Antibody Fv design against a Bradyrhizobium cold-shock protein

This site asks a binder to cover exposed aromatic rings while also satisfying the charged and polar groups around them. The target, a cold-shock protein from Bradyrhizobium, presents these rings on its strands, with lysines close by and a short helix to one side. All structures and effects described here come from computation, and none from experiment.

Target sequence: MATGIVKWFNATKGFGFIQPDDGGQDVFVHISAVERASLSGLAEGQKVSYEVQVDQKRGKSSAENLRV

Starting Fv: VH: EVQLVESGGGLVQPGGSLRLSCVASGFTFNDHAMNWVRQAPGKGLEWLSYITPLGLATYYADSVKGRFTISRDNAKNSMYLQMNSLRAEDTAVYYCVRYYYEYDSSGPLDQIDSWGQGTLVTVSS VL: DIVMTQSPLSLPVTPGEPASISCRSSQSLLRSGYNLLDWYLQKPGQSPQLLIYLASNRASGVPDRFSGSGSGTDFTLKISRVEAEDVGVYYCMQWLSGYTFGQGTRLEIK

The predicted pose of the binder on its target:
């Protein structure tokens, strides 16, 4: 379980980025993960905890299991 | 292969109502926000509305707020636009659009947009 | 609301020559290191297709003769050598707050 701060989230485009607390690369978050956590969106500067989900077959990673 | 097929366009009188449908295939529909965009004949593009993957939130451009309602039925892979109190300036081709964007820790990935063929709505006396 | 202004609105080009299209926004589109601006091409009789996302990244399948640049309020789409299939209307689109398209730039072969 990682923690970070939402850099921005755009509900119209359906995605955003989280800045990890440890200073690593920005973590992509899709609106589907936000809705699965029963959230309608994320706000800039919002603290979140999340898990990095890696799809090795497609070479993609994203934030999942969000908690605010 | 991603496909979006709009339907329900036609001729309608001012003040009338019309319901547009968009049937999706080739992707997991309930993982994606969906959008309506229109284009008046000979004019530019205008974004109208979106709905989140599970329908928890909807948003509307000011030009249609209060008159148009976006909805979705994820069991049918379908999105709808209910258009009420139609005006001549609503005459346009209406597109169903999925915006999709992928990014990982190694940098940006491709953005994959999908647009339907459009359905024509004509609002005329 | 964010206003998007394109120039020129009409762009006749000789085949093989470069083309450049400008897009200006009324507010900065730069948010935390990202420029929230895309470019689209609508060819005659077709739905719009994505060319450039986040100001400078080519979408899948877009030839490398297309490039995007700029930041904040000023953005440019360049075509290094215009080909006949490049004919159509080019739109910039901001998505910092909702969606706003520019007026479009009609590219034509002269």
């Amino acid at each position: 379980m990682a923690t970070g701060i939402v850099k921005w989230f755009n509900a119209t485009k359906g995605f955003g980025f989280i800045q990890p607390d440890d200073g690593g690369q920005d973590v992509f978050v899709h609106i589907s993960a936000v809705e699965r956590a029963s959230l309608s969106g994320l706000a800039e500067g919002q603290k979140v905890s999340y898990e990095v989900q890696v799809d090795q077959k497609r070479g993609k990673s994203s934030a999942e299991n969000l908690r605010v | 292969e991603v496909q979006l097929v709009e339907s329900g366009g036609g001729l309608v009188q001012p003040g009338g109502s019309l319901r547009l449908s968009c049937v999706a295939s080739g992707f997991t529909f309930n993982d994606h926000a969906m959008n309506w965009v229109r284009q008046a004949p000979g004019k530019g593009l205008e974004w109208l509305s979106y709905i989140t993957p599970l329908g928890l939130a909807t948003y509307y451009a000011d030009s249609v707020k209060g008159r148009f309602t976006i909805s979705r039925d994820n069991a049918k892979n379908s999105m709808y636009l209910q258009m009420n109190s139609l005006r001549a300036e609503d005459t346009a081709v209406y597109y169903c659009v999925r915006y999709y964007y992928e990014y990982d820790s190694s940098g940006p990935l491709d953005q994959i947009d999908s647009w339907g063929q459009g359905t024509l709505v004509t609002v005329s006396s | 609301d964010i206003v998007m202004t394109q120039s020129p609105l009409s762009l006749p080009v000789t085949p093989g020559e470069p083309a450049s299209i400008s897009c200006r926004s009324s507010q900065s589109l730069l948010r935390s290191g990202y420029n929230l601006l895309d470019w689209y091409l609508q060819k005659p009789g077709q739905s719009p297709q994505l060319l450039i996302y986040l100001a400078s990244n080519r979408a899948s399948g877009v030839p490398d003769r297309f490039s995007g640049s700029g930041s904040g309020t000023d953005f440019t789409l360049k075509i290094s050598r215009v080909e006949a299939e490049d004919v159509g209307v080019y739109y910039c689109m901001q998505w910092l707050s909702g969606y706003t398209f520019g007026q479009g730039t009609r590219l034509e072969i002269k």

Binder residues are marked HC (heavy chain) or LC (light chain) and numbered sequentially along each chain, without an antibody numbering scheme. Unmarked residues belong to the target.

In the starting model, CDR-H2 lies against helix residues I31 and E35, while CDR-H3 covers F15, F17 and F28 and reaches K60. The light chain surrounds W8 and the loop from A11 to K13. Each design is made from the running best, initially this Fv, and compared with it.

Design 1. With HC Y50→R/T52→G/Y100→L and LC S32→A, predicted binding is much weaker. Previously, HC Y50 rests against A11 and T12, HC T52 touches I31 and hydrogen-bonds to E35, HC Y100 grazes H30, and LC S32 contacts K7. The mutant cannot be placed reliably, so its contacts are unknown. Glycine cannot supply the threonine's hydroxyl or bulk, a plausible cost, but no mutation is isolated.

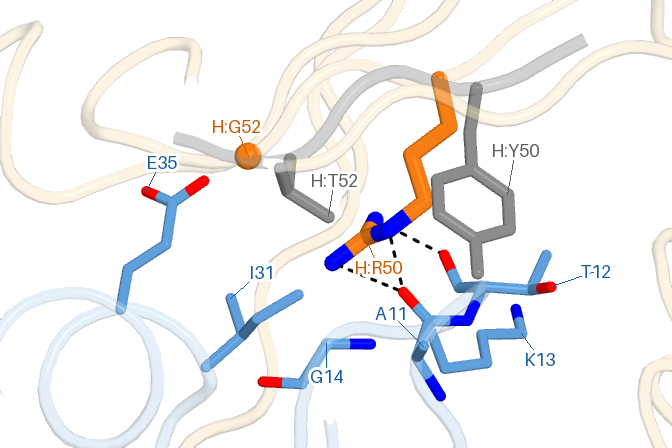
HC Y50→R/T52→G near A11, T12, I31 and E35, with old side chains in gray, new ones in orange and target residues in blue. In every panel, a dashed line is a polar contact in that particular model; only those that persist from model to model count as bonds in the text.

Design 2. HC Y100→F leaves predicted binding essentially unchanged. The tyrosine only brushes H30, and the phenylalanine has no consistent contact. HC P53 gains contact with E35, while HC D31 loses its backbone hydrogen bond to H30. The hydroxyl appears to contribute little, and the mutation is not kept.

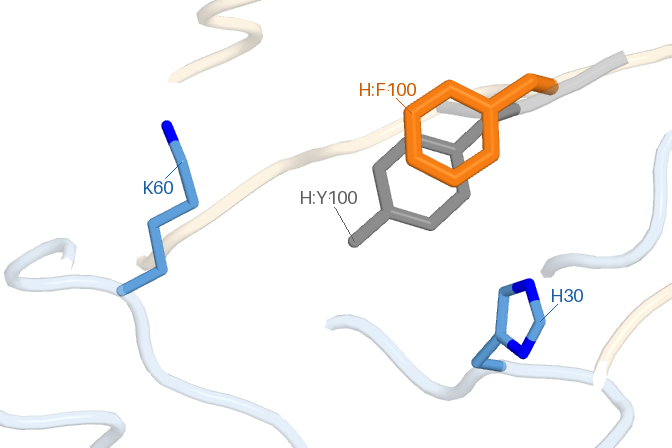
HC Y100→F with H30 and K60.

Design 3. HC Y101→F and LC Y34→L/L96→D improve predicted binding. HC F101 sits against F15 as the tyrosine does, and a plain phenyl ring suits that nonpolar neighbor. LC L34 keeps W8 but gives up F17 and the hydrogen bond to D26. LC D96, like the leucine, only skims N10. Elsewhere HC L56 reaches S38 and S40, while some contacts with H30, T12 and K7 disappear. These exchanges do not clearly explain the gain. All three mutations enter the running best.

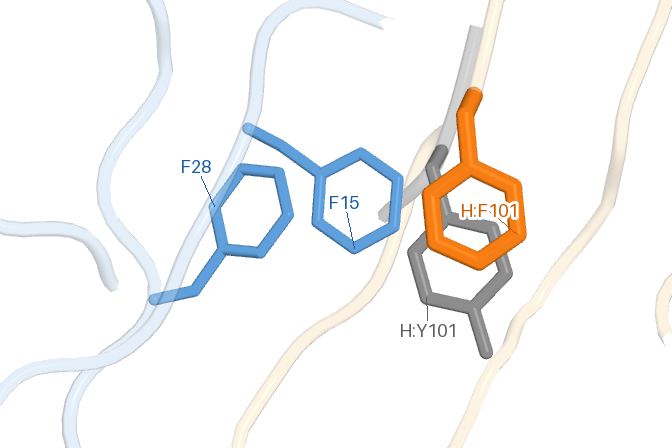
HC Y101→F with F15 and F28.

Design 4. Predicted binding drops sharply with HC L54→N/F101→H/L109→G and LC D96→L. HC N54 preserves the leucine's contacts with E35, and the more polar HC H101 touches K13 as well as F15. HC position 109 has no lasting contact either way, and LC L96 loses the slight touch on N10. The Fv shifts, and both HC T52 and HC L56 lose their hydrogen bonds to E35. This looser hold on the helix may outweigh a new salt bridge from HC D104 to R58.

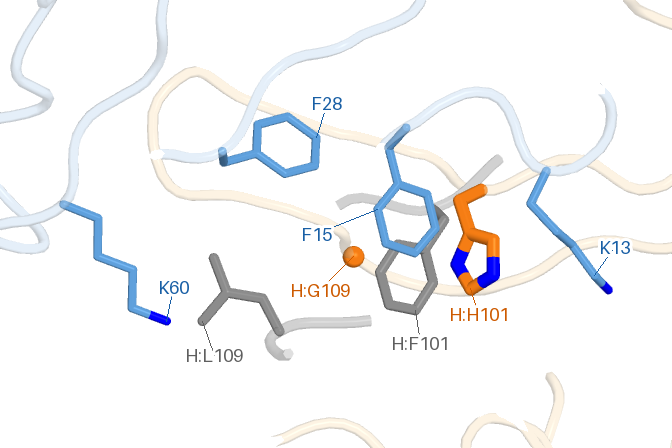
HC F101→H/L109→G with K13, F15, F28 and K60.

Design 5. HC T52→P/L54→Y/F101→H with LC D38→S gives weaker predicted binding. HC P52 touches I31 and E35 but lacks the threonine's hydrogen bond, while HC Y54 extends to R36. In a shifted pose, HC H101 leaves F15 for G14 and I31. LC S38 cannot replace the aspartate's salt bridge to K13, and LC W95 loses W8 and its hydrogen bond to N10. Several anchors go together, so the cost cannot be assigned to one.

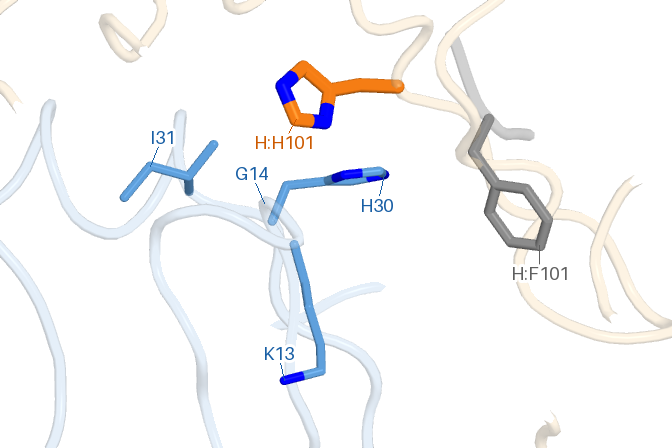
HC F101→H with K13, G14, H30 and I31, the old binder overlaid on the new pose.

Design 6. For HC Y99→F and LC D38→Y/W95→L/G98→D, predicted binding is greatly reduced. No dependable model of the complex emerges. In the running best, HC Y99 and LC D38 both meet K13, LC W95 spans W8, N10, K13 and F15, and LC G98 has no stable contact. Removing the lysine's countercharge and shrinking the broad indole are both likely liabilities, though neither is tested alone.

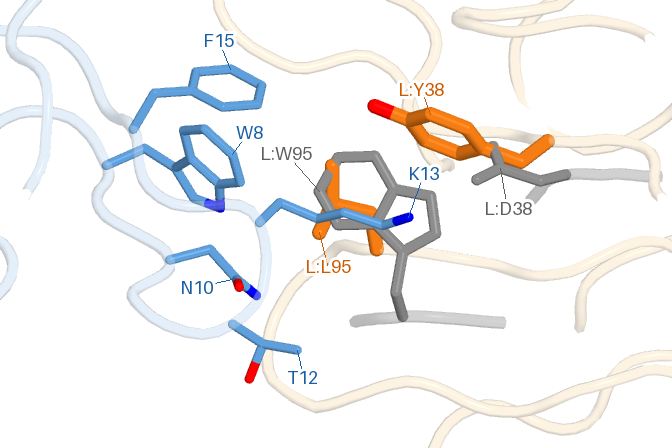
LC D38→Y/W95→L with W8, N10, T12, K13 and F15.

Design 7. HC Y50→W/L56→F/D104→N and LC R31→N reduce predicted binding. HC W50 covers A11 and T12 just as the tyrosine does, and HC F56 keeps E35 and S38 but loses S40. HC N104 and LC N31 remain marginal, near G59/K60 and W8 respectively. The contacts explain little, although the larger rings reach no new residues and a negative charge near K60 is gone.

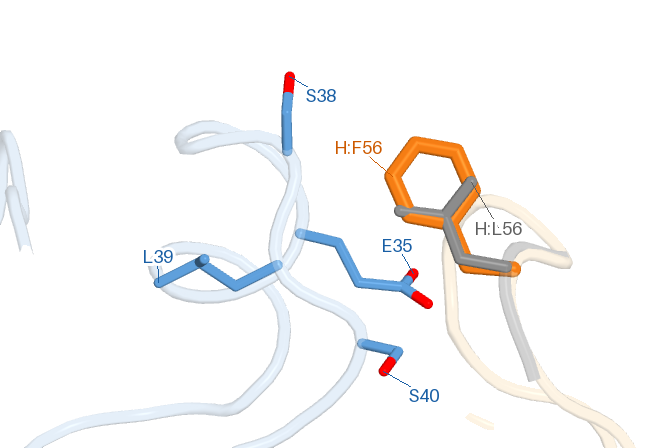
HC L56→F with E35, S38, L39 and S40.

Design 8. After HC S105→I, predicted binding is about the same. The serine lightly touches Q25 and D26, whereas the isoleucine lies along G59, K60 and S61, with a main-chain hydrogen bond to G59. The added contact brings no clear benefit, perhaps because repositioning the loop has its own cost. The running best keeps serine.

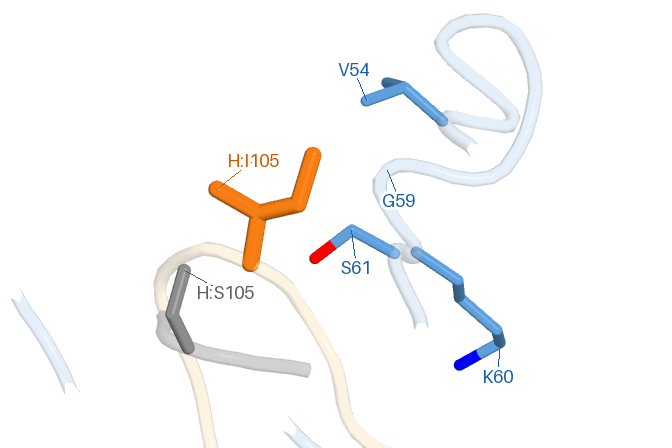
HC S105→I with V54, G59, K60 and S61, the old binder overlaid on the new pose.

Design 9. Predicted binding is weaker with HC T52→K/F101→T and LC L34→M. HC K52 still touches I31, but hydrogen-bonds to the S40 backbone in place of E35. HC T101 meets F15 with a smaller, nonaromatic side chain, and LC M34 reaches F17 as well as W8. HC Y50 loses A11, and HC L56 loses S38 and S40. A disturbed CDR-H2 or poorer coverage of F15 could account for the decline.

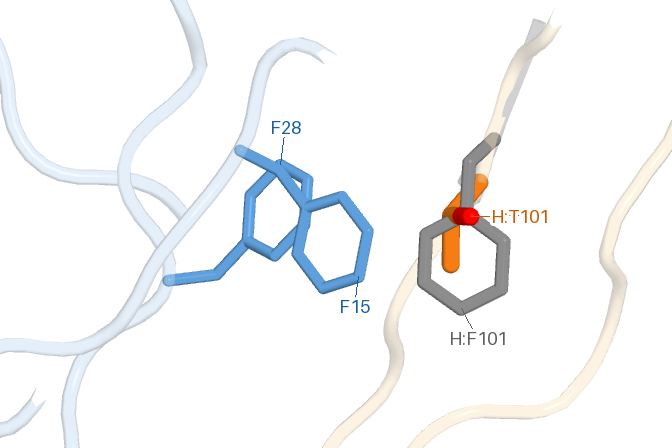
HC F101→T with F15 and F28.

Design 10. HC Y50→R/S105→I and LC R31→L/S32→D give stronger predicted binding. HC R50 keeps T12 and trades ring contact with A11 for a hydrogen bond to its backbone. HC I105 meets V54, G59 and K60. LC L31 settles against W8, which the arginine only grazes, although LC W95 loses that contact. LC D32 forms a salt bridge to K7 and a hydrogen bond to W8, despite the like charge of nearby D26.

The isoleucine is neutral alone in design 8, suggesting that the gain needs at least one other mutation. HC R50 is evidently tolerated here, unlike the combination containing it in design 1. All four join the running best.

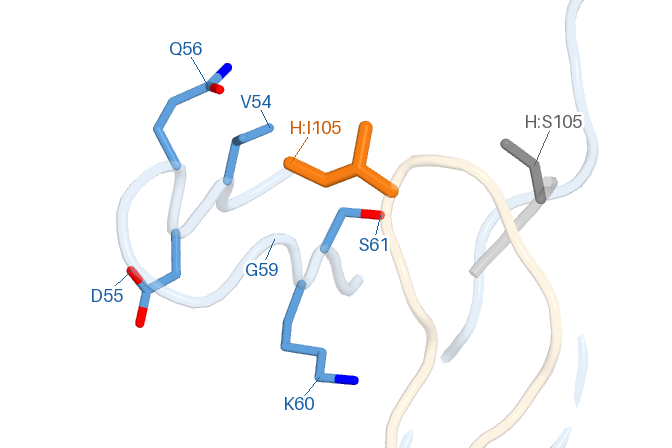
HC S105→I with V54, G59, K60 and S61, the old binder overlaid on the new pose.

Design 11. HC D104→S weakens predicted binding substantially. The aspartate only brushes G59 and K60, and the serine only K60, so direct contacts do not explain so large an effect. Farther away, HC R50 gains K13, but HC D31 loses its salt bridge to R36, and contacts with S32 and H30 vanish. A negative charge near R58 and K60 may help orient the Fv, which would also fit the asparagine in design 7.

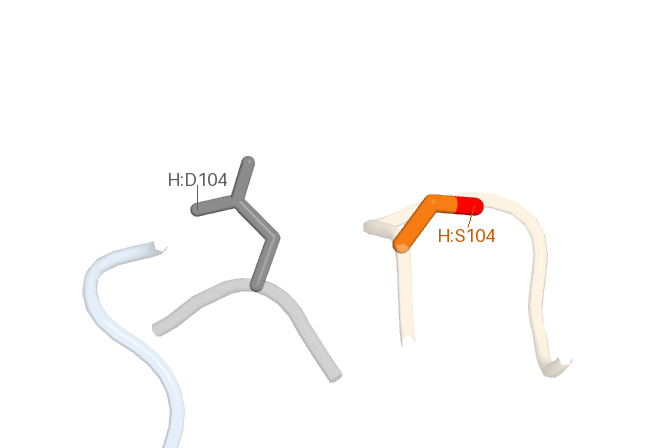
HC D104→S, with no target residue close enough to be drawn and the old binder overlaid on the new pose.

Design 12. With HC P53→L/Y103→F and LC D96→N/Y99→N, predicted binding is far weaker. The new pose is too uncertain to interpret. The original residues serve separate parts of the site: HC P53 meets I31 and S32, HC Y103 covers F17 and F28, LC D96 hydrogen-bonds to N10 through its backbone, and LC Y99 lies against T12 and K13. Any of the replacements could contribute.

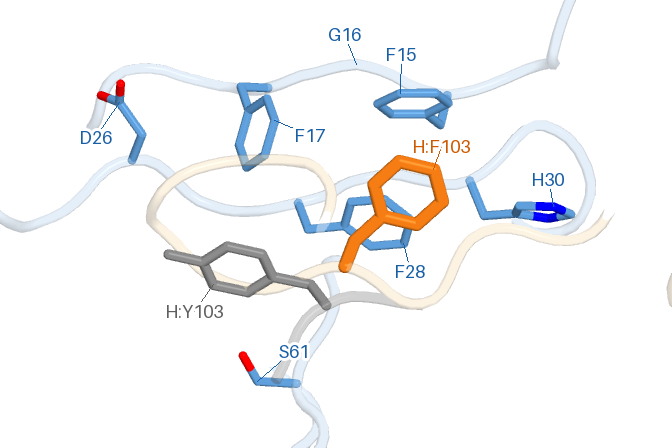
HC Y103→F with F15, F17, F28 and S61, the variant overlaid on the earlier pose.

Design 13. HC R50→S/P53→R and LC Y99→Q lower predicted binding. HC S50 keeps T12 but loses the hydrogen bond to A11, and HC R53 keeps I31 while exchanging S32 for E35. LC Q99 hardly reaches T12, where the tyrosine provides both a ring and a hydrogen bond. The Fv moves, breaking the bonds from HC T52 and HC L54 to E35 and from HC D31 to R36. A weaker grip on both loop and helix is a likely cause.

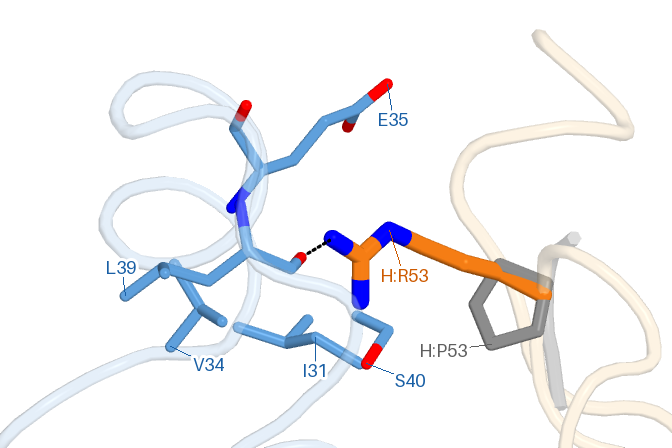
HC P53→R with I31, V34, E35, L39 and S40, the old binder overlaid on the new pose.

Design 14. Predicted binding is improved by LC G98→D. Glycine and aspartate make the same backbone hydrogen bond to T12, and contacts elsewhere with K13, F28 and S61 are lost, so the contacts do not explain the gain. Aspartate might restrain the loop or complement the target's nearby positive charge. It is carried into the running best, and its success alone points to the other mutations, or their combination, as the trouble in design 6.

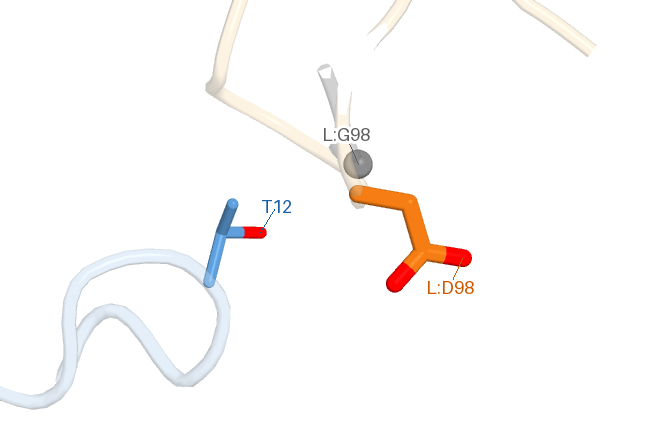
LC G98→D with T12.

Design 15. HC D110→T and LC L36→F/D98→L result in reduced predicted binding. HC T110 just reaches K60, where the aspartate has no regular contact. LC F36 meets K13 and F15, whereas the leucine only skims N10, and LC L98 touches T12 without the hydrogen bond. LC L34 loses W8 and LC D38 loses its salt bridge to K13. The new ring may crowd that charge pair, and removing two acids may also count against the design.

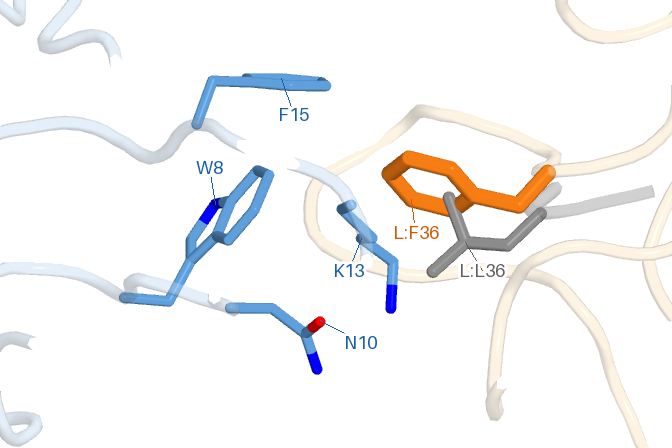
LC L36→F with W8, N10, K13 and F15.

The overall best is design 14, with a confidently modelled interface and much stronger predicted binding than the start. It carries HC Y50→R/Y101→F/S105→I and LC R31→L/S32→D/Y34→L/L96→D/G98→D.

Final Fv: VH: EVQLVESGGGLVQPGGSLRLSCVASGFTFNDHAMNWVRQAPGKGLEWLSRITPLGLATYYADSVKGRFTISRDNAKNSMYLQMNSLRAEDTAVYYCVRYYFEYDISGPLDQIDSWGQGTLVTVSS VL: DIVMTQSPLSLPVTPGEPASISCRSSQSLLLDGLNLLDWYLQKPGQSPQLLIYLASNRASGVPDRFSGSGSGTDFTLKISRVEAEDVGVYYCMQWDSDYTFGQGTRLEIK

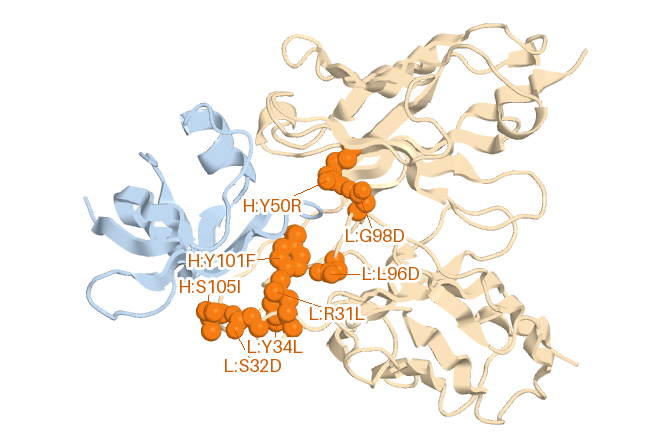
The final complex, with the target in pale blue, the binder in pale orange and side chains that differ from the start as orange spheres.

For this target, the predictions favor nonpolar cover for the aromatic patch: HC F101 on F15, HC Y103 on F17 and F28, LC W95 across N10, K13 and F15, and leucines at LC 31 and 34 against W8. Around it they favor acids facing the basic residues, with LC D32 at K7, LC D38 at K13, HC D31 at R36, HC E102 at R58 and HC D104 at K60. The loop from N10 to K13 takes hydrogen bonds from HC R50, LC Y99 and the CDR-L3 backbone, with aspartate preferred to glycine at LC 98. The helix suits compact HC T52 and HC P53, with E35 held by that threonine and the backbone of HC L54 and HC L56.

The predictions disfavor removing the acid at HC 104 or LC 38, replacing the ring at HC 101 with a polar residue, shrinking LC W95 or LC Y99, and disturbing the bonds to E35. Of these warnings, only the one for HC 104 rests on an isolated mutation. Extra contact alone does not ensure stronger predicted binding.